Shaping a minibinder for CmtR

CmtR is a metal-sensing bacterial transcriptional regulator of the helix-turn-helix family. The site considered here combines a helical surface rich in serine and asparagine with neighbouring strands that carry tyrosines and a valine. Several arginines lend it positive charge.

The target sequence is: MLTCDVRESALARLGRALADPTRCRILVALLDGVCYPGQLASHLGLTRSNVSNHLSCLRGCGLVVASYEGRQVRYALADSHLARALSELVQVVLAVDTGQPCGGEQTTFGDKDDVPASR

The starting binder, a helical protein of 63 residues, is: QSEEQDDLYDFLLDLIFNQALELAPLEGEKSKSYFIEKYFKENPEEVKEWLSEEDIEEILRLA

A model of the two together, with the target as the first chain:
Amino acid sequence: MLTCDVRESALARLGRALADPTRCRILVALLDGVCYPGQLASHLGLTRSNVSNHLSCLRGCGLVVASYEGRQVRYALADSHLARALSELVQVVLAVDTGQPCGGEQTTFGDKDDVPASR
Amino acid sequence: QSEEQDDLYDFLLDLIFNQALELAPLEGEKSKSYFIEKYFKENPEEVKEWLSEEDIEEILRLA
């Protein structure tokens, strides 16, 4: 029971981090080896403050770690399993290609039921 | 060329946001912006040296 709560809590924490498009862009850039806040900002077209704010949130969620070498701040994904999971997740082709909300709220063909069940 | 100053600027930003998040849950869930404003008040020389008024406004908006 306690082990199940820990795994479910970790997945939920990851899900909340991934629900923000900017944090997703940062996580993908980290996966690609962009590790400095200034480089993340220039690569993604974000302000340095915005990047640092999101990095602090990702660090607080346990998804990234910071290393400090003098005046340089370097970020990396916190765990190799996370890095492998993210590299697989970005390759996923979702079975529903309609942009419908998660959780079964239907705003697509299913709500109308006048579309063939080709999905 | 100001790569060294960019590193110090980024280091300061990292410190500001991370200290606010570490403190927020400890003090009765005061907002992240509360702790950022407190940092600005307690470190006026550092803020004046490194942060423009526009930087300060953006940091507080993001928090």

All structures and changes in binding described here are predictions, not measurements.

The binder's first helix supplies most of the starting interface. Its D6, Y9, D10 and L13 gather around target R48, while F11 and D14 face the strands and F17, N18 and L21 follow the target helix from S49 to C57. Binder K32 joins in from the second helix, and E58 and L62 from the fourth. Mutations always refer to the binder, and each design is built from the running best and compared with it.

Is E3→Q + F11→Y + L15→Q a favourable change? It is predicted to be neutral, so the starting binder stays. Position 3 makes no lasting contact, and Q15 only grazes target Y68. The ring at 11 keeps target Y68 while trading V73 for R71.

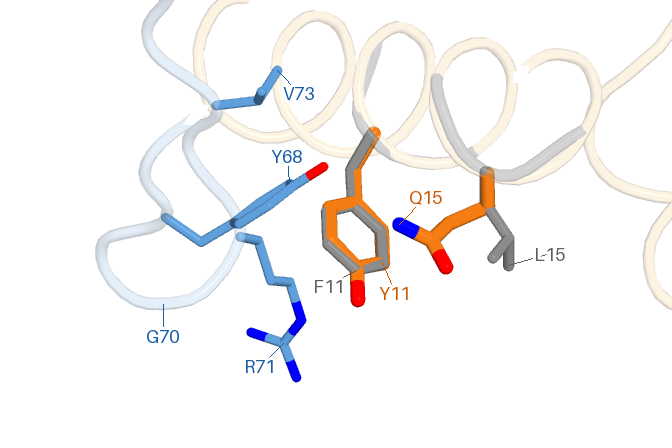
F11→Y + L15→Q near target Y68, R71 and V73, with old side chains in gray, new ones in orange and target residues in blue. Each close-up shows one of several predicted models, with close polar atoms joined by dashes; some don't hold up in repeat predictions, and the text doesn't count them.

Does Q5→E + F11→Y + D14→A leave binding unchanged? Yes, roughly, in the prediction, and it is not kept. Position 5 stays off the interface, and Y11 rests against target Y68 and Q72. Alanine at 14 gives up hydrogen bonds to target Y68 and Y75, but new contacts from binder D7 and L15 may compensate.

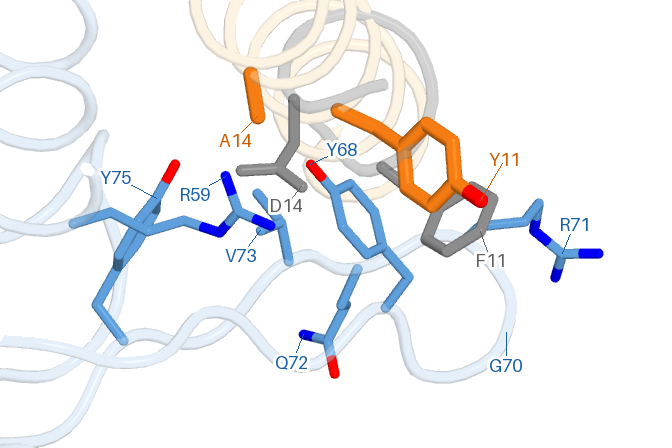
D14→A + F11→Y beside target Y68, Q72, V73 and Y75.

Does L15→Q alone make a better or a worse binder? A worse one, as modelled. Neither side chain holds a lasting contact with the target. Binder D14 loses its packing against target Y75 while binder D7 gains target Q72, so the cost may be indirect.

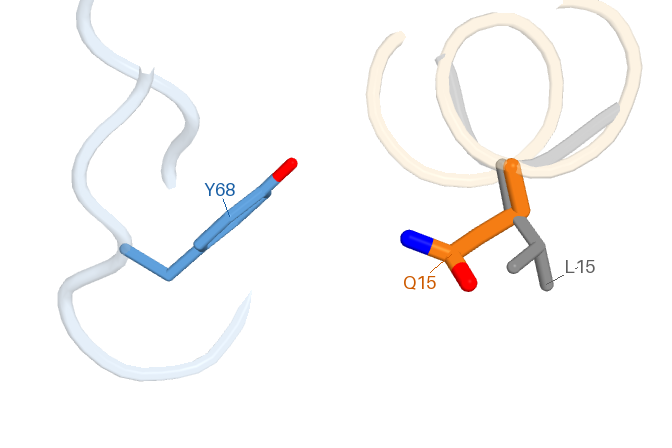
L15→Q near target Y68.

What happens to binding with D6→E + L13→V + E58→W? It is predicted to get much weaker, with no reliable bound structure. The old residues touch target R48, T47 and S49. Valine is a poorer helix former than leucine and tryptophan is far bulkier than glutamate, but the blame cannot be assigned to either.

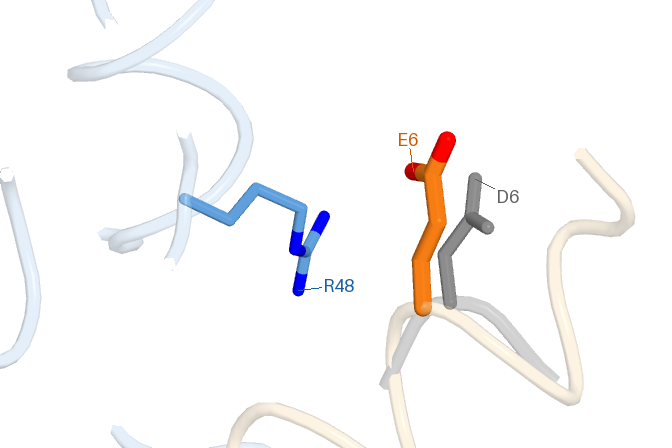
D6→E beside target R48.

Is L8→A + N18→H + E58→K favourable? No, it is predicted to be strongly unfavourable, and the binder cannot be placed with confidence. It replaces the leucine against target R71 and the hydrogen-bond partners of target Y75 and T47. Reversing the charge at 58 may also suit this positive site poorly.

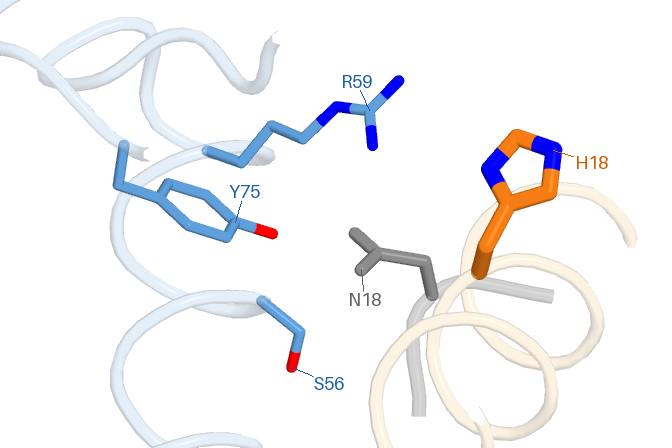
N18→H, laid onto the earlier design's pose, near target S56, R59 and Y75.

Does D10→E + L21→R + L62→K leave binding unchanged? No, computed binding falls steeply, leaving no dependable pose. Binder D10 pairs with target R48 and hydrogen-bonds to the backbone of target G38, an arrangement a longer acid might not fit. Both leucine contacts change too, so the cause stays open.

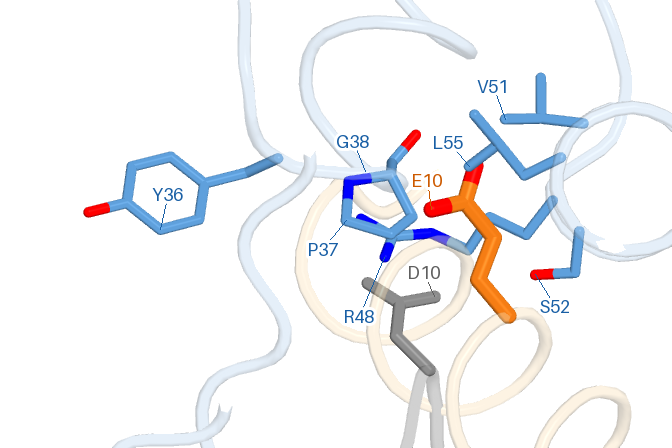
D10→E, laid onto the earlier design's pose, among target P37, G38 and R48.

Does N18→M + L21→F + L62→P give a better or a worse binder? A far worse one is predicted, with an uncertain placement. Methionine cannot reproduce asparagine's hydrogen bond to target Y75, phenylalanine adds bulk near target S56 and C57, and proline may distort the end of the fourth helix. Any of these could contribute.

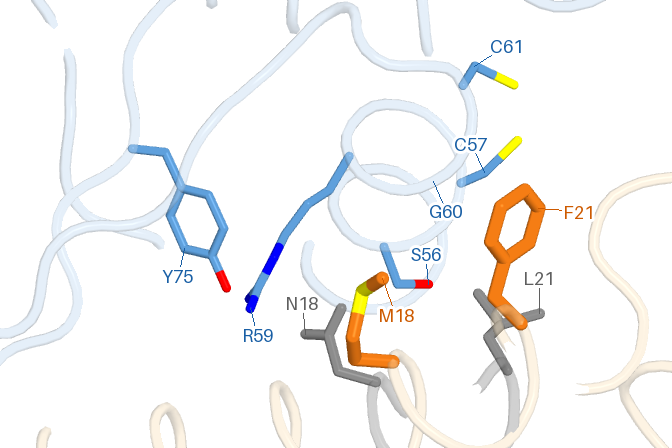
L21→F + N18→M near target S56, C57 and Y75.

What happens with D14→T + F17→Q + N18→G? Predicted binding weakens greatly, and no convincing complex emerges. The design removes the ring lying across target S49, S52 and N53 and replaces the side chains bonded to target Y68 and Y75. Glycine may loosen the helix as well.

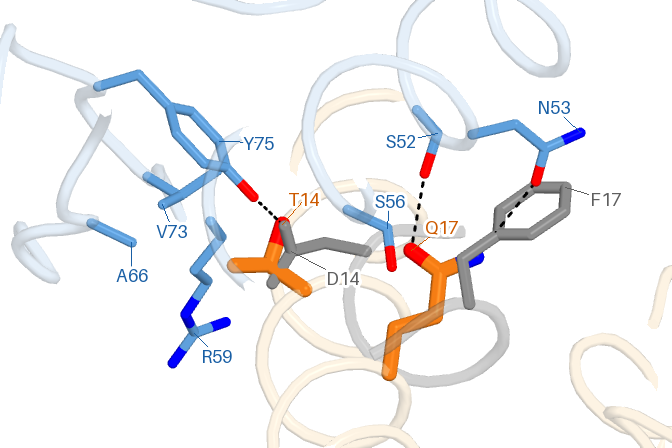
D14→T + F17→Q facing target S52, N53, V73 and Y75.

Is D6→E + L21→R + L62→V favourable? Yes, it is predicted to be, and it becomes the running best. E6 keeps the salt bridge to target R48. Where leucine lay against target S56 and C57, R21 hydrogen-bonds to the S56 backbone and reaches G60, despite the like charge of target R59 nearby. V62 retains leucine's contacts and adds a backbone hydrogen bond to target N53.

D6→E and L21→R both appeared in earlier designs that fared badly, so a poor combination need not rule out its members.

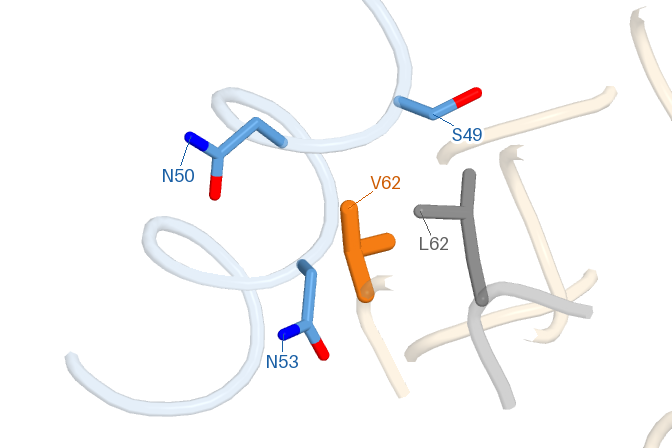
L62→V against target S49, N50 and N53.

Does Y9→F + R21→S + E58→I leave binding unchanged? No, modelled binding drops sharply and the pose becomes unreliable. Serine probably lacks the reach to bond with the backbone of target S56, isoleucine's side chain cannot hydrogen-bond to target T47, and the ring beside target R48 loses its hydroxyl. Their separate costs are unknown.

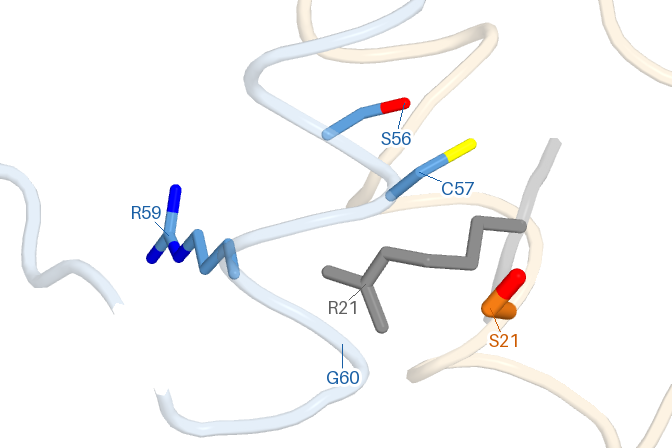
R21→S, laid onto the earlier design's pose, near target S56, R59 and G60.

Does D7→S + L8→T + F11→Y make a better or a worse binder? A better one, by prediction, and all three mutations carry forward. Y11 adds target V73 to the ring's contacts with Y68 and R71, while the smaller S7 and T8 ease away from target Q72 and R71. Earlier designs containing F11→Y were neutral, so any benefit from tyrosine may depend on its neighbours.

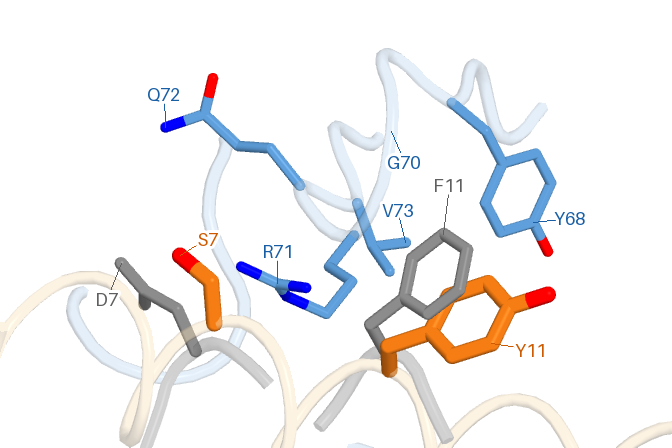
F11→Y + D7→S beside target Y68, R71, Q72 and V73.

What happens with L15→Q + N18→T + I59→A? Binding is predicted to become much weaker. Threonine at 18 loses the hydrogen bond to target Y75 and only brushes target S56. Q15 and A59 make glancing contacts, so position 18 shows the clearest loss, though not necessarily the costliest.

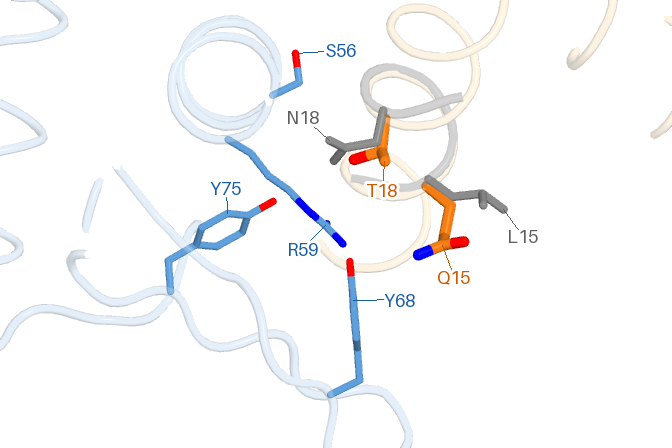
N18→T + L15→Q near target S56, Y68 and Y75.

Is E6→D + D14→K + D55→Y favourable? No, the prediction is strongly unfavourable, with no trustworthy pose. Position 6 returns to its starting residue, and D55 only skimmed target S49. Lysine at 14 is a plausible culprit, replacing the acid bonded to target Y68 and Y75 with a positive charge near target R59.

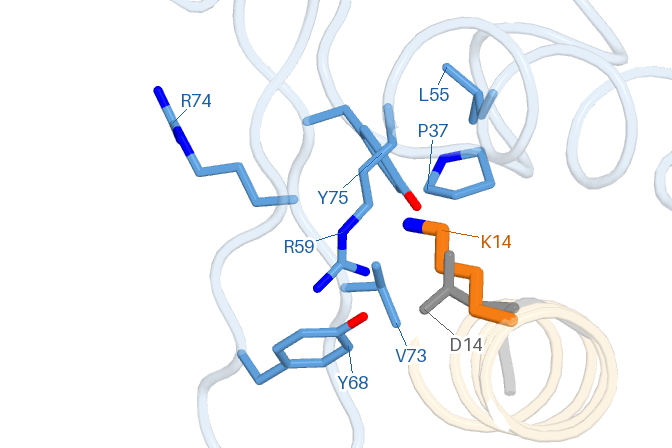
D14→K, laid onto the earlier design's pose, among target R59, Y68 and Y75.

Does S7→D + N18→T + L60→I leave binding unchanged? No, predicted binding goes down. D7 makes fuller contact with target R71 and Q72, and position 60 remains off the interface. Target Y75, however, loses its hydrogen bond from binder N18 and its packing with binder D14, which may outweigh the gain.

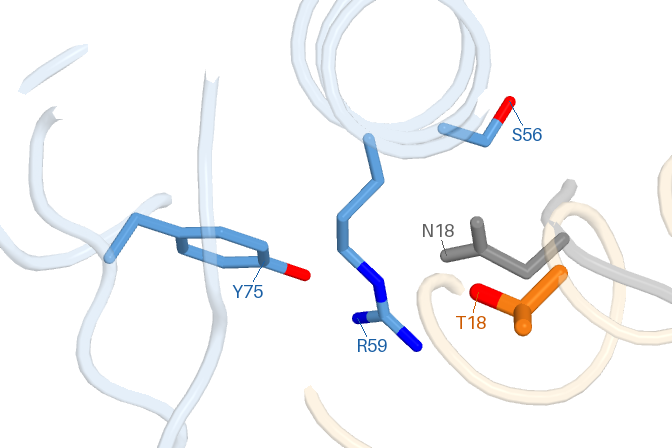
N18→T beside target S56, R59 and Y75.

Does I59→A alone give a better or a worse binder? A far worse one, as computed. Both residues scarcely reach target S49, and the small shifts elsewhere do not explain so large a drop. Isoleucine may support the binder's own fold.

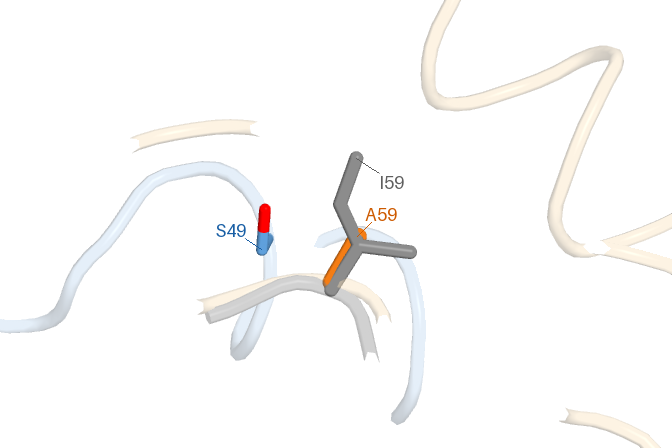
I59→A near target S49.

What happens with Y9→A? Predicted binding gets much weaker. Tyrosine lies against target R48, which alanine hardly reaches. Binder D10 also stops packing against that arginine, and binder K32 loses its hydrogen bond to target N53, suggesting that the ring helps seat the wider interface.

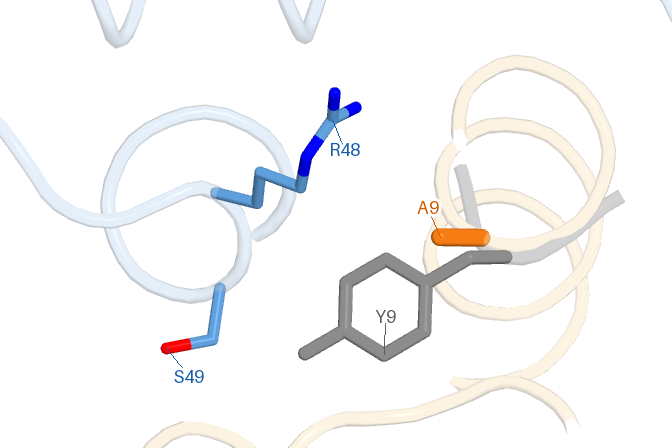
Y9→A beside target R48 and S49.

Is N18→T favourable by itself? No, it is predicted to be unfavourable. The hydrogen bond to target Y75 disappears and contact with target S56 fades, although binder D14 gains a salt bridge to target R59. Threonine's short, branched side chain probably cannot match the reach of asparagine's amide.

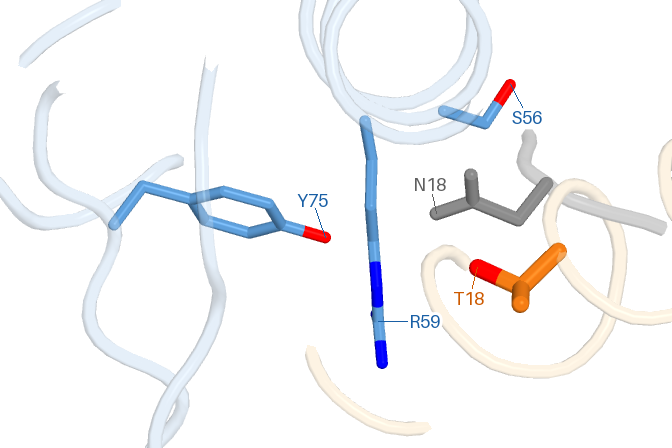
N18→T with target S56, R59 and Y75.

Does S7→D + Y9→A + N18→T leave binding unchanged? No, a large fall is predicted. The ring against target R48 and the bond from position 18 to target Y75 are both gone. Each of those mutations hurts alone, and D7's added packing against target R71 and Q72 does not rescue them.

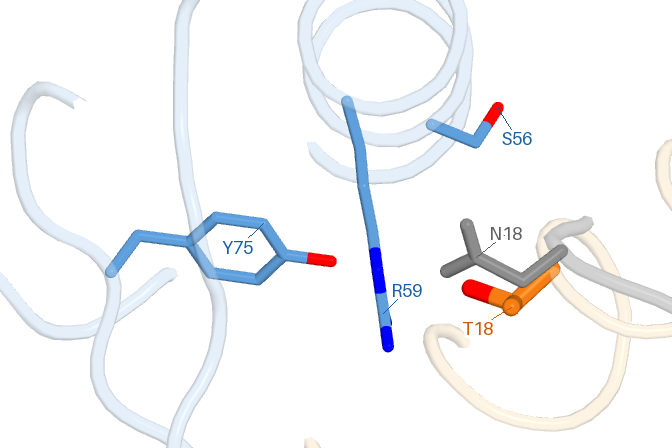
N18→T facing target S56, R59 and Y75.

Does P25→A make a better or a worse binder? A better one is predicted, and the mutation is kept. Neither residue has a lasting target contact, yet binder F17 and N18 gain hydrogen bonds to target S56, the former a backbone bond, and N18 now rests against target R59. Replacing proline with helix-friendly alanine may let the first helix settle more snugly.

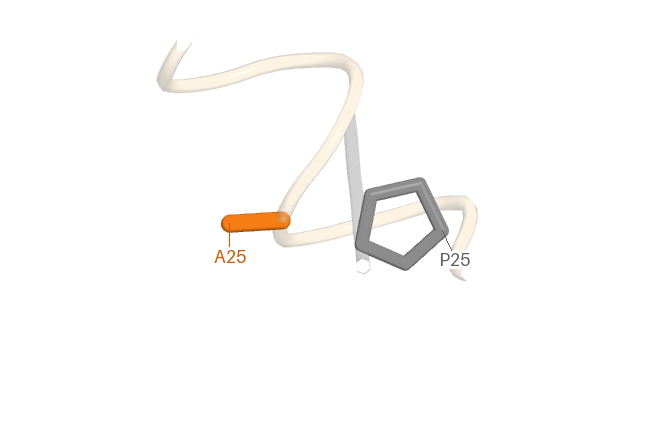
P25→A, with the old binder laid onto the new pose and no target residue close enough to draw.

The best design overall carries D6→E + D7→S + L8→T + F11→Y + L21→R + P25→A + L62→V. It is predicted to bind far better than the start, with a confidently modelled interface.

Its sequence is: QSEEQESTYDYLLDLIFNQARELAALEGEKSKSYFIEKYFKENPEEVKEWLSEEDIEEILRVA

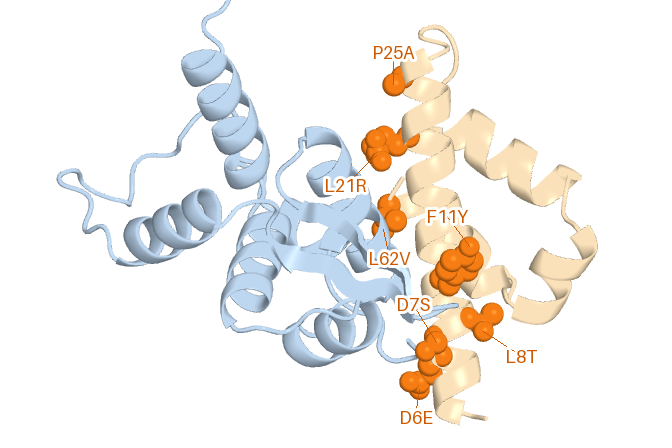
The final complex, with the target in pale blue, the binder in pale orange and side chains that differ from the start as orange spheres.

The predictions favour a binder that surrounds target R48 with acids at 6 and 10, a tyrosine at 9 and a leucine at 13. Against the target's strands, they favour an aromatic ring at 11 and hydrogen bonds from D14 and N18, although alanine at 14 is tolerated in one combination. Along the target's helical surface, the best design uses the ring of F17, the long polar reach of R21 and a compact hydrophobic V62. Binder K32, E58 and R61 add hydrogen bonds to target N53, T47 and the K112 backbone, respectively.

Single mutations give the firmest advice: keep tyrosine over alanine at 9 and asparagine over threonine at 18, and, despite their little or no target contact, favour leucine at 15, alanine over proline at 25 and isoleucine at 59. More tentatively, the combined mutations argue against putting a positive charge at 14 or replacing the glutamate at 58.